The target is an archaeal NifU-like protein, or possibly one domain of it. The site runs along a helix near its C-terminus and takes in neighbouring helices, the edge of a strand and the tail that follows. The starting design is an 81-residue helical minibinder that meets this surface mainly with its first two helices.

Target sequence: MSNIYSENILHYYKNPKNKGKLDNPTLEFSENNPLCGDHLQMQAILDENDKIIDIKWDGQGCAISQASASILTQMVKLEEMNLDDIRKFDKDDLLEQLGINLSPNRLKCALLSLSTLKSGVITHLGMRESGDILIKSNDNK

Starting binder: DIIEKFEKLFEFIKRSFNELPEDVKIEILKNILAYFAEQQGKVGILVFKTKDKEEKKKLKKLYNAYSYFISKLYDFKKELE

Modelled complex:
Amino acid sequence: MSNIYSENILHYYKNPKNKGKLDNPTLEFSENNPLCGDHLQMQAILDENDKIIDIKWDGQGCAISQASASILTQMVKLEEMNLDDIRKFDKDDLLEQLGINLSPNRLKCALLSLSTLKSGVITHLGMRESGDILIKSNDNK
Amino acid sequence: DIIEKFEKLFEFIKRSFNELPEDVKIEILKNILAYFAEQQGKVGILVFKTKDKEEKKKLKKLYNAYSYFISKLYDFKKELE
């Protein structure tokens, strides 16, 4: 039976990258995984061209989901991704960096970070295209 | 019109899902549903706390618009299942 955790997963679990919170994020999205109690928040600051100029994650969960969040956010920064790059992000590129053989349950943990980020990007762009409908009506108090 | 804005948001979300692989659509839609359910809950709290009758009416309209939108997202989720 293969090792549950690759050396890369253990490295990032013990040495998380980009973990924390941003002041005044442009984009913020959180996801819970009720099956294992995982929680993940993604925050990003965008420039005027939708380029991600800073990104942080925070939360708790299994080693795979935390390592995945570290690796994904590092890839985003290294490749200087914009929101369109996130929408088109191929999950297999993230899974390759994790270097694990995936059972269905491990796959869900491994993709929690990407799922959260894609969900946040889609929601952010949708809210922007539809107008000021949700933020101004909810949050002006 | 608030309903029209939510209809535009729904159509944007549906279009965005055409670009997603089939195996991630359900999970991403669940996340988006949870997000908007949380936003509706916040509006519900404001409806309860707000004393001014006219402002309370506006908040109730927003709450109901969320219900309409969330219902459309659930119908979409059923189409994906």

Nothing here has been measured: the structures and all changes in binding come from computation. Each step makes swaps in the binder and is compared with the baseline, the best design up to that point.

## Step 1: E27V + F36L

On the binder's second helix, E27 forms a salt bridge with target K108 while lying near the like-charged target E31, and F36 rests on target T123 and M127. The pair of swaps is predicted to weaken binding, so the baseline stays. V27 only grazes target E31 and S115, and L36 hardly reaches M127. Losing the charge pair, the aromatic packing or both could be responsible.

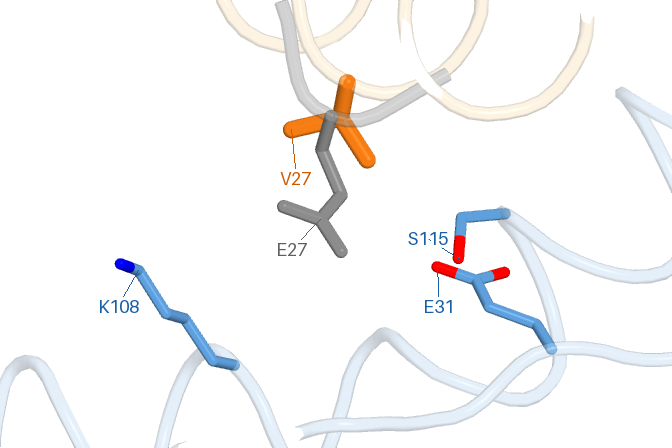
E27V beside target E31, K108 and S115, with the old side chain gray, the new one orange and target residues blue. These views use one predicted model apiece and draw its polar contacts as dashes; only those that persist from model to model count as bonds in the text.

## Step 2: F12Q + E19Q

In the first helix, F12 covers target I122, L125, G126 and E129, and E19 pairs with target R87. This variant is predicted to bind more weakly and is dropped. The binder shifts, leaving Q12 against R87 and Q19 skimming target D90 and K91. Glutamine probably replaces neither a broad nonpolar face nor a negative charge.

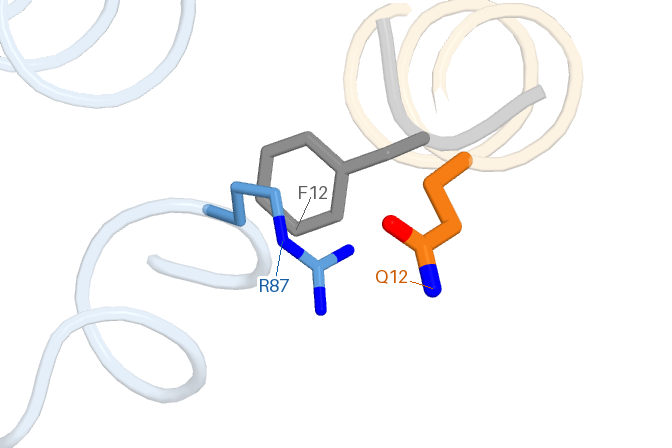
F12Q near target R87, with the old binder laid onto the new pose.

## Step 3: E11N + N31A

Binder E11 makes no lasting contact, whereas binder N31 lies against target F29 and E31 and hydrogen-bonds to target E31, S115 and S119. The swaps are predicted to strengthen binding, and both enter the baseline. N11 stays off the target, and A31 keeps the packing without the hydrogen bonds. Those bonds may not have repaid the cost of burying an amide, though the two swaps are not tested separately.

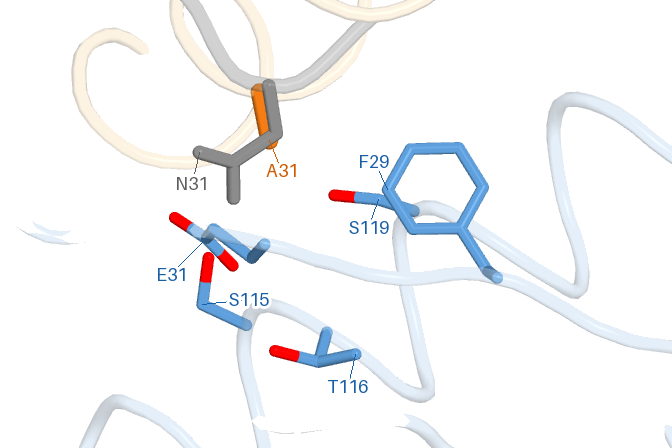
N31A among target F29, E31, S115, T116 and S119.

## Step 4: L20K + I28E

L20, in the loop between the first two helices, touches target I122, while I28 packs against target K118 and S119. Binding is predicted to weaken sharply, and neither swap is kept. K20 sits near the like-charged K118, E28 touches K118 without forming a salt bridge, and binder E19 loses target R87. Putting charges into two hydrophobic positions likely costs much more than a new backbone hydrogen bond to S119 returns.

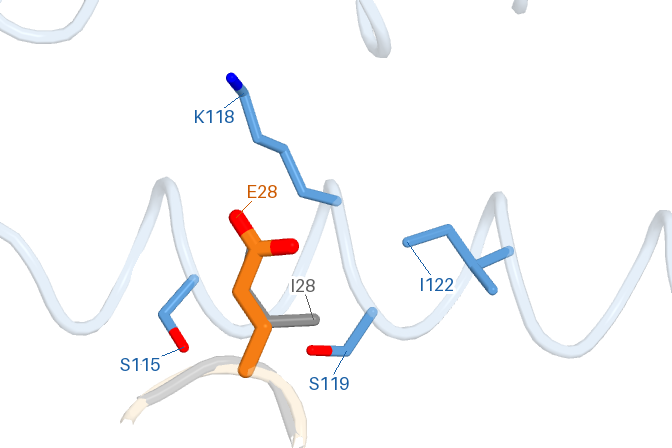
I28E with target S115, K118, S119 and I122.

## Step 5: E27D + I28V

In the current baseline, E27 only brushes target E31, K108 and S115, and I28 still lies on K118 and S119. With both side chains shortened, the design is predicted to bind more tightly and becomes the baseline. D27 forms a salt bridge with K108, and V28 settles on S115 and S119. Binder L20, P21 and V24 also pick up target K118, K91 and L111, respectively, suggesting that this end of the helix seats more closely.

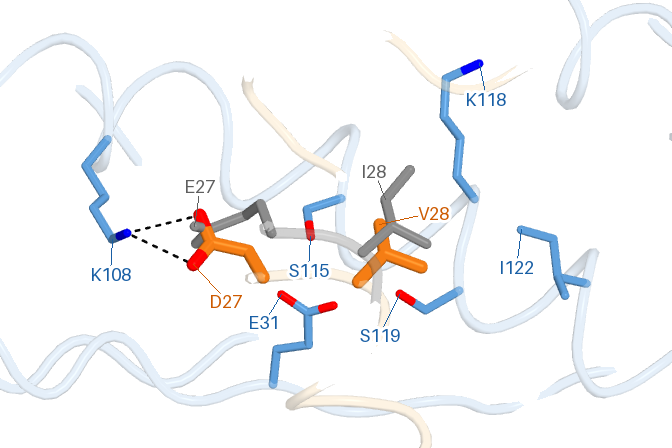
I28V and E27D with target E31, K108, S115, K118, S119 and I122.

## Step 6: I2V + K8I

Near the binder's N-terminus, I2 has no steady partner at this stage, and K8 leans on target S130. The combination is predicted to be harmful and is set aside. V2 stays clear of the target, while I8 touches both E129 and S130. Farther off, binder P21, V24 and V28 each lose a contact, which may outweigh the local gain.

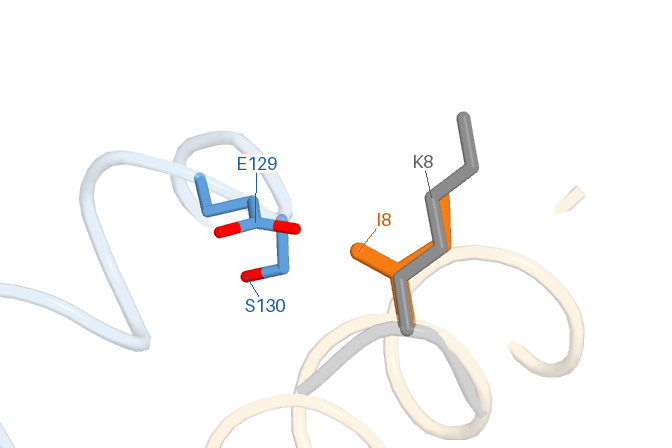
K8I next to target E129 and S130.

## Step 7: A31K

Binder A31 sits against target F29 and E31. This single swap is predicted to weaken binding greatly, so alanine stays. Lysine reaches on to target S115, T116 and S119, but the binder moves, breaking the bridge from D27 to target K108 and the packing of P21 and V24. The space appears too tight for a long, charged side chain.

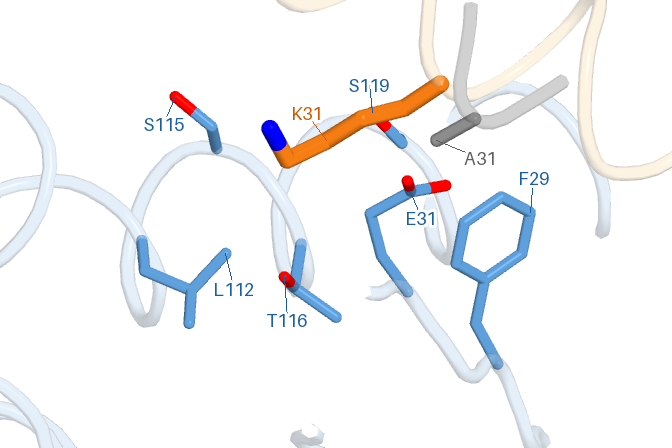
A31K with target F29, E31, L112, S115, T116 and S119.

## Step 8: E19T + Q39K

E19 holds its salt bridge with target R87, and Q39, on the second helix, has no regular contact. Weaker binding is predicted, and the baseline stands. T19 scarcely reaches R87 and K39 finds no partner, so the missing bridge is the likelier cause.

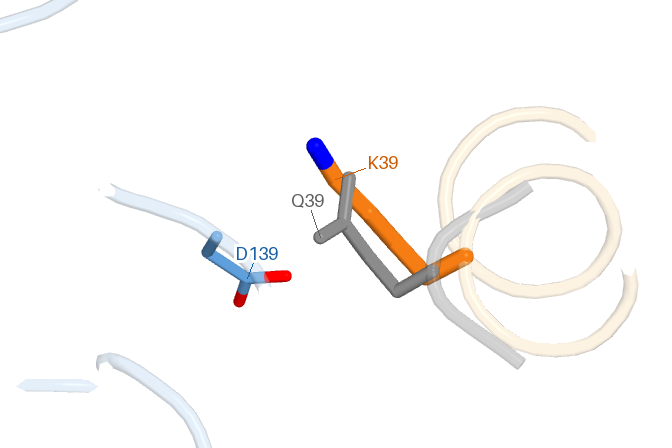
Q39K and target D139.

## Step 9: V24L

V24, early in the second helix, touches only target L111. Leucine here is predicted to strengthen binding and is carried forward. It spans target L111, L114 and K118, and binder L9 regains a contact with target I133. The longer side chain probably fills a hydrophobic space that valine leaves partly empty.

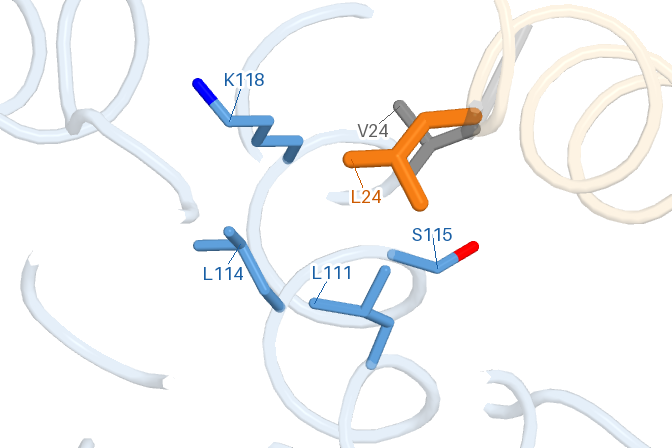
V24L against target L111, L114, S115 and K118.

## Step 10: L46P

Late in the second helix, L46 lies on I135 of the target's tail. The swap is predicted to leave binding about the same and is not adopted. P46 loses the contact, and binder L24 slips off target L114. Proline usually disrupts a helix, so its tolerance suggests that this end matters little to the interface.

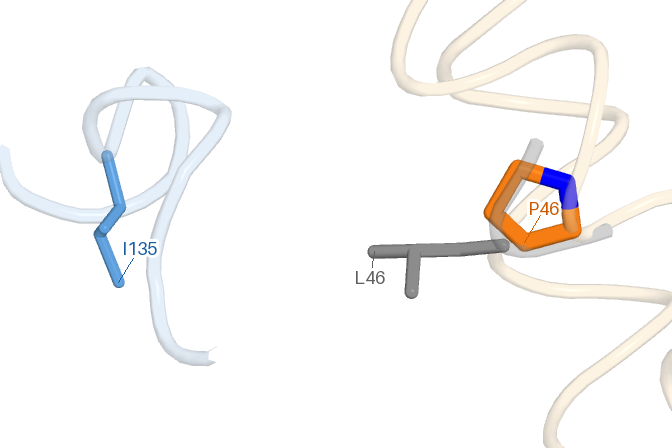
L46P near target I135.

## Step 11: I2V + L20Y

I2 now touches target I133, and L20 rests on target K118 and I122. The variant is predicted to bind more weakly and is discarded. V2 loses I133, as does binder L9. Y20 turns toward target D84 and R87, hydrogen-bonding to D84, which may be poor compensation for the nonpolar packing given up.

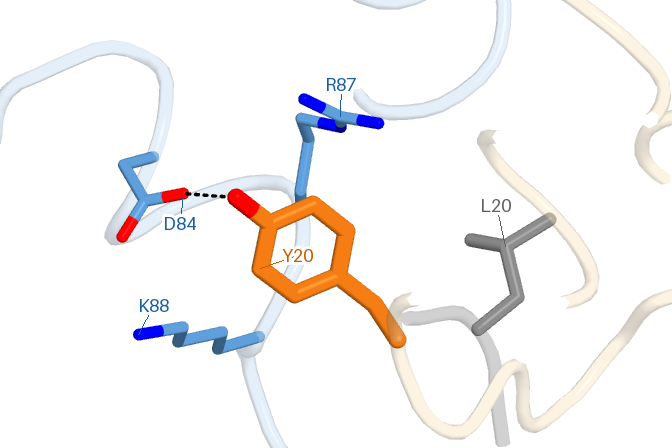
L20Y with target D84, R87 and K88, the old binder laid onto the new pose.

## Step 12: L20Y + Q39E

L20 again starts on target K118 and I122, while Q39 just grazes target L134. These swaps are predicted to be very harmful, and the baseline is unchanged. Here Y20 keeps both partners and adds target R87, E39 touches nothing steadily, and binder P21 and L46 lose their contacts. Tyrosine may crowd the loop, but the contacts do not explain so large a drop.

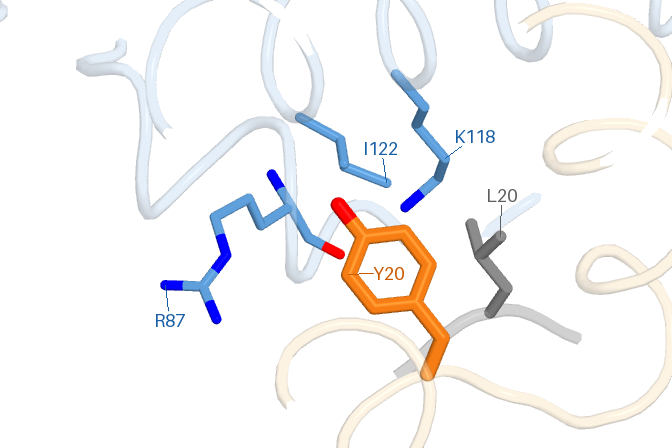
L20Y among target R87, K118 and I122.

## Step 13: F12Y + L62I

F12 lies across target L125, G126 and E129, and L62, on the third helix, touches target I135. The pair is predicted to be harmless but no improvement, so it is left out. Y12 keeps the ring's contacts and adds target I122, while I62 hardly meets I135. Retaining the aromatic face seems to be sufficient.

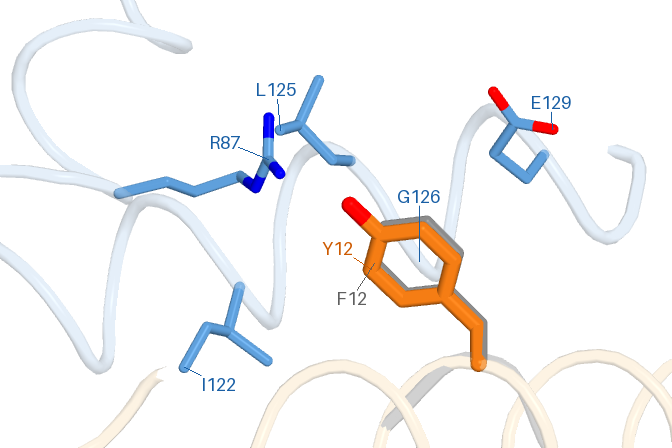
F12Y with target R87, I122, L125, G126 and E129.

## Step 14: F12W + A31R

F12 covers the same stretch of target helix, and A31 faces target F29 and E31. Together the swaps are predicted to weaken binding and are rejected. W12 keeps the packing and hydrogen-bonds to the backbone of target I122, while R31 extends to target S115, T116 and S119. Given step 7, arginine is the stronger suspect, and tryptophan's own effect remains unknown.

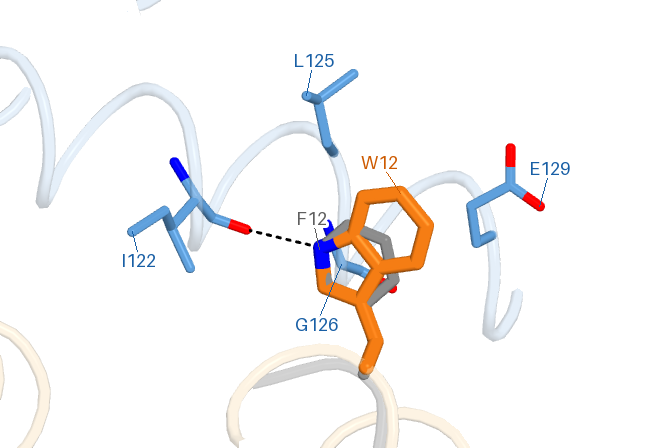
F12W over target I122, L125, G126 and E129.

## Step 15: K8S + E19R

K8 touches target S130, and E19 pairs with target R87. This design is predicted to bind far more weakly and goes no further. The model cannot place it reliably on the target, so its contacts are unknown. Repulsion between R19 and R87 is plausible, although K8S may contribute.

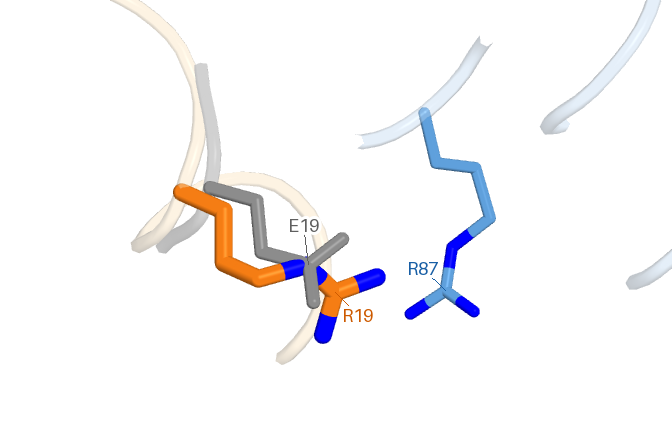
E19R near target R87, with the variant laid onto the earlier design's pose.

## Step 16: D27H + F36Y

D27 bridges to target K108, and F36 sits on target T123 and M127. The change is predicted to be harmful, and both original residues stay. H27 hydrogen-bonds to target E31 instead, while Y36 keeps its packing and adds target L134. As in step 1, the lost charge pair is a likely cause, but both steps also alter position 36.

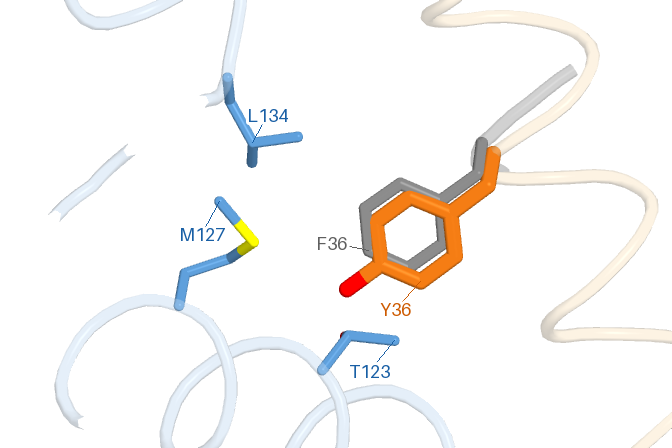
F36Y against target T123, M127 and L134.

## Step 17: V43T + L46F

Binder V43 and L46 both touch target I135. Predicted binding is essentially unchanged, and the baseline is retained. T43 loses its contact, and F46 merely brushes target N140. Like step 10, this suggests that packing on I135 contributes little.

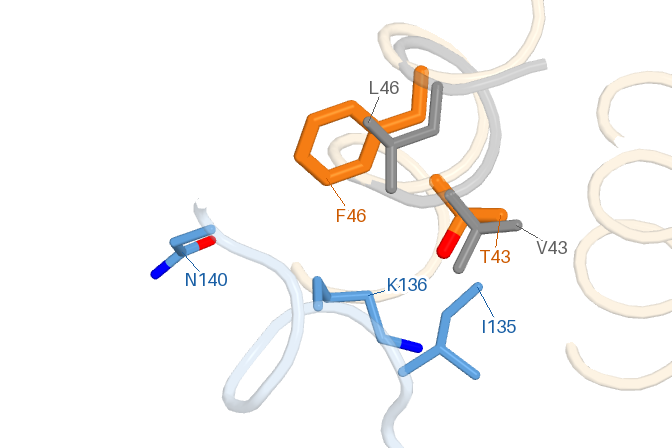
L46F and V43T with target I135, K136 and N140.

## Step 18: L24I + A31R

L24 spans target L111, L114 and K118, and A31 lies against target F29 and E31. The swaps are predicted to weaken binding and are not kept. I24 reaches only L111, as valine did. R31 gains a salt bridge with target E31 and hydrogen bonds to target S115 and T116, but these apparently cannot offset crowding there, thinner packing at position 24, or both.

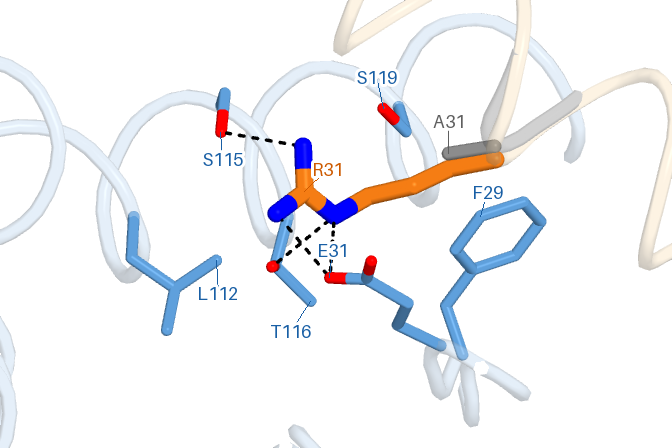
A31R with target F29, E31, L112, S115, T116 and S119.

## What the target wants

The best design comes from step 9 and carries E11N + V24L + E27D + I28V + N31A. It is predicted to bind much more tightly than the start, with a confidently modelled interface.

Final binder: DIIEKFEKLFNFIKRSFNELPEDLKIDVLKAILAYFAEQQGKVGILVFKTKDKEEKKKLKKLYNAYSYFISKLYDFKKELE

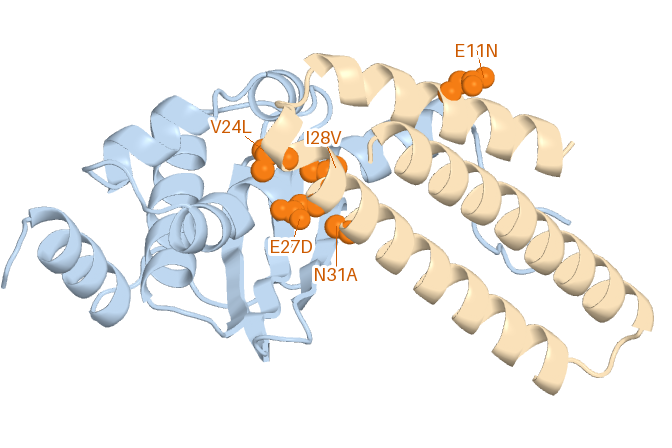
The final complex, with the target pale blue, the binder pale orange and side chains that differ from the start as orange spheres.

The predictions favor a nonpolar face sized closely to the target's helix. On the binder, that means leucine at 24 to reach target L111, L114 and K118, valine at 28 over target S115 and S119, and a small residue at 31 against target F29 and E31. They also support keeping L20 on target K118 and I122, phenylalanine or tyrosine at 12 over target L125 and G126, and F36 on target T123 and M127.

Around this face, they favor acids opposite the target's basic residues: D27 for K108 and E19 for R87. Binder D23 also pairs with target K91, but is never varied. Binder positions 43, 46 and 62, near target I135, appear forgiving.

The choices to avoid are long basic side chains at 31, charges at 20 and 28, tyrosine at 20, and loss or reversal of the acids at 19 and 27. Only V24L and A31K isolate the sensitive positions, so the other preferences are inferred from paired swaps. Extra contacts and hydrogen bonds alone are a poor guide to predicted binding at this site.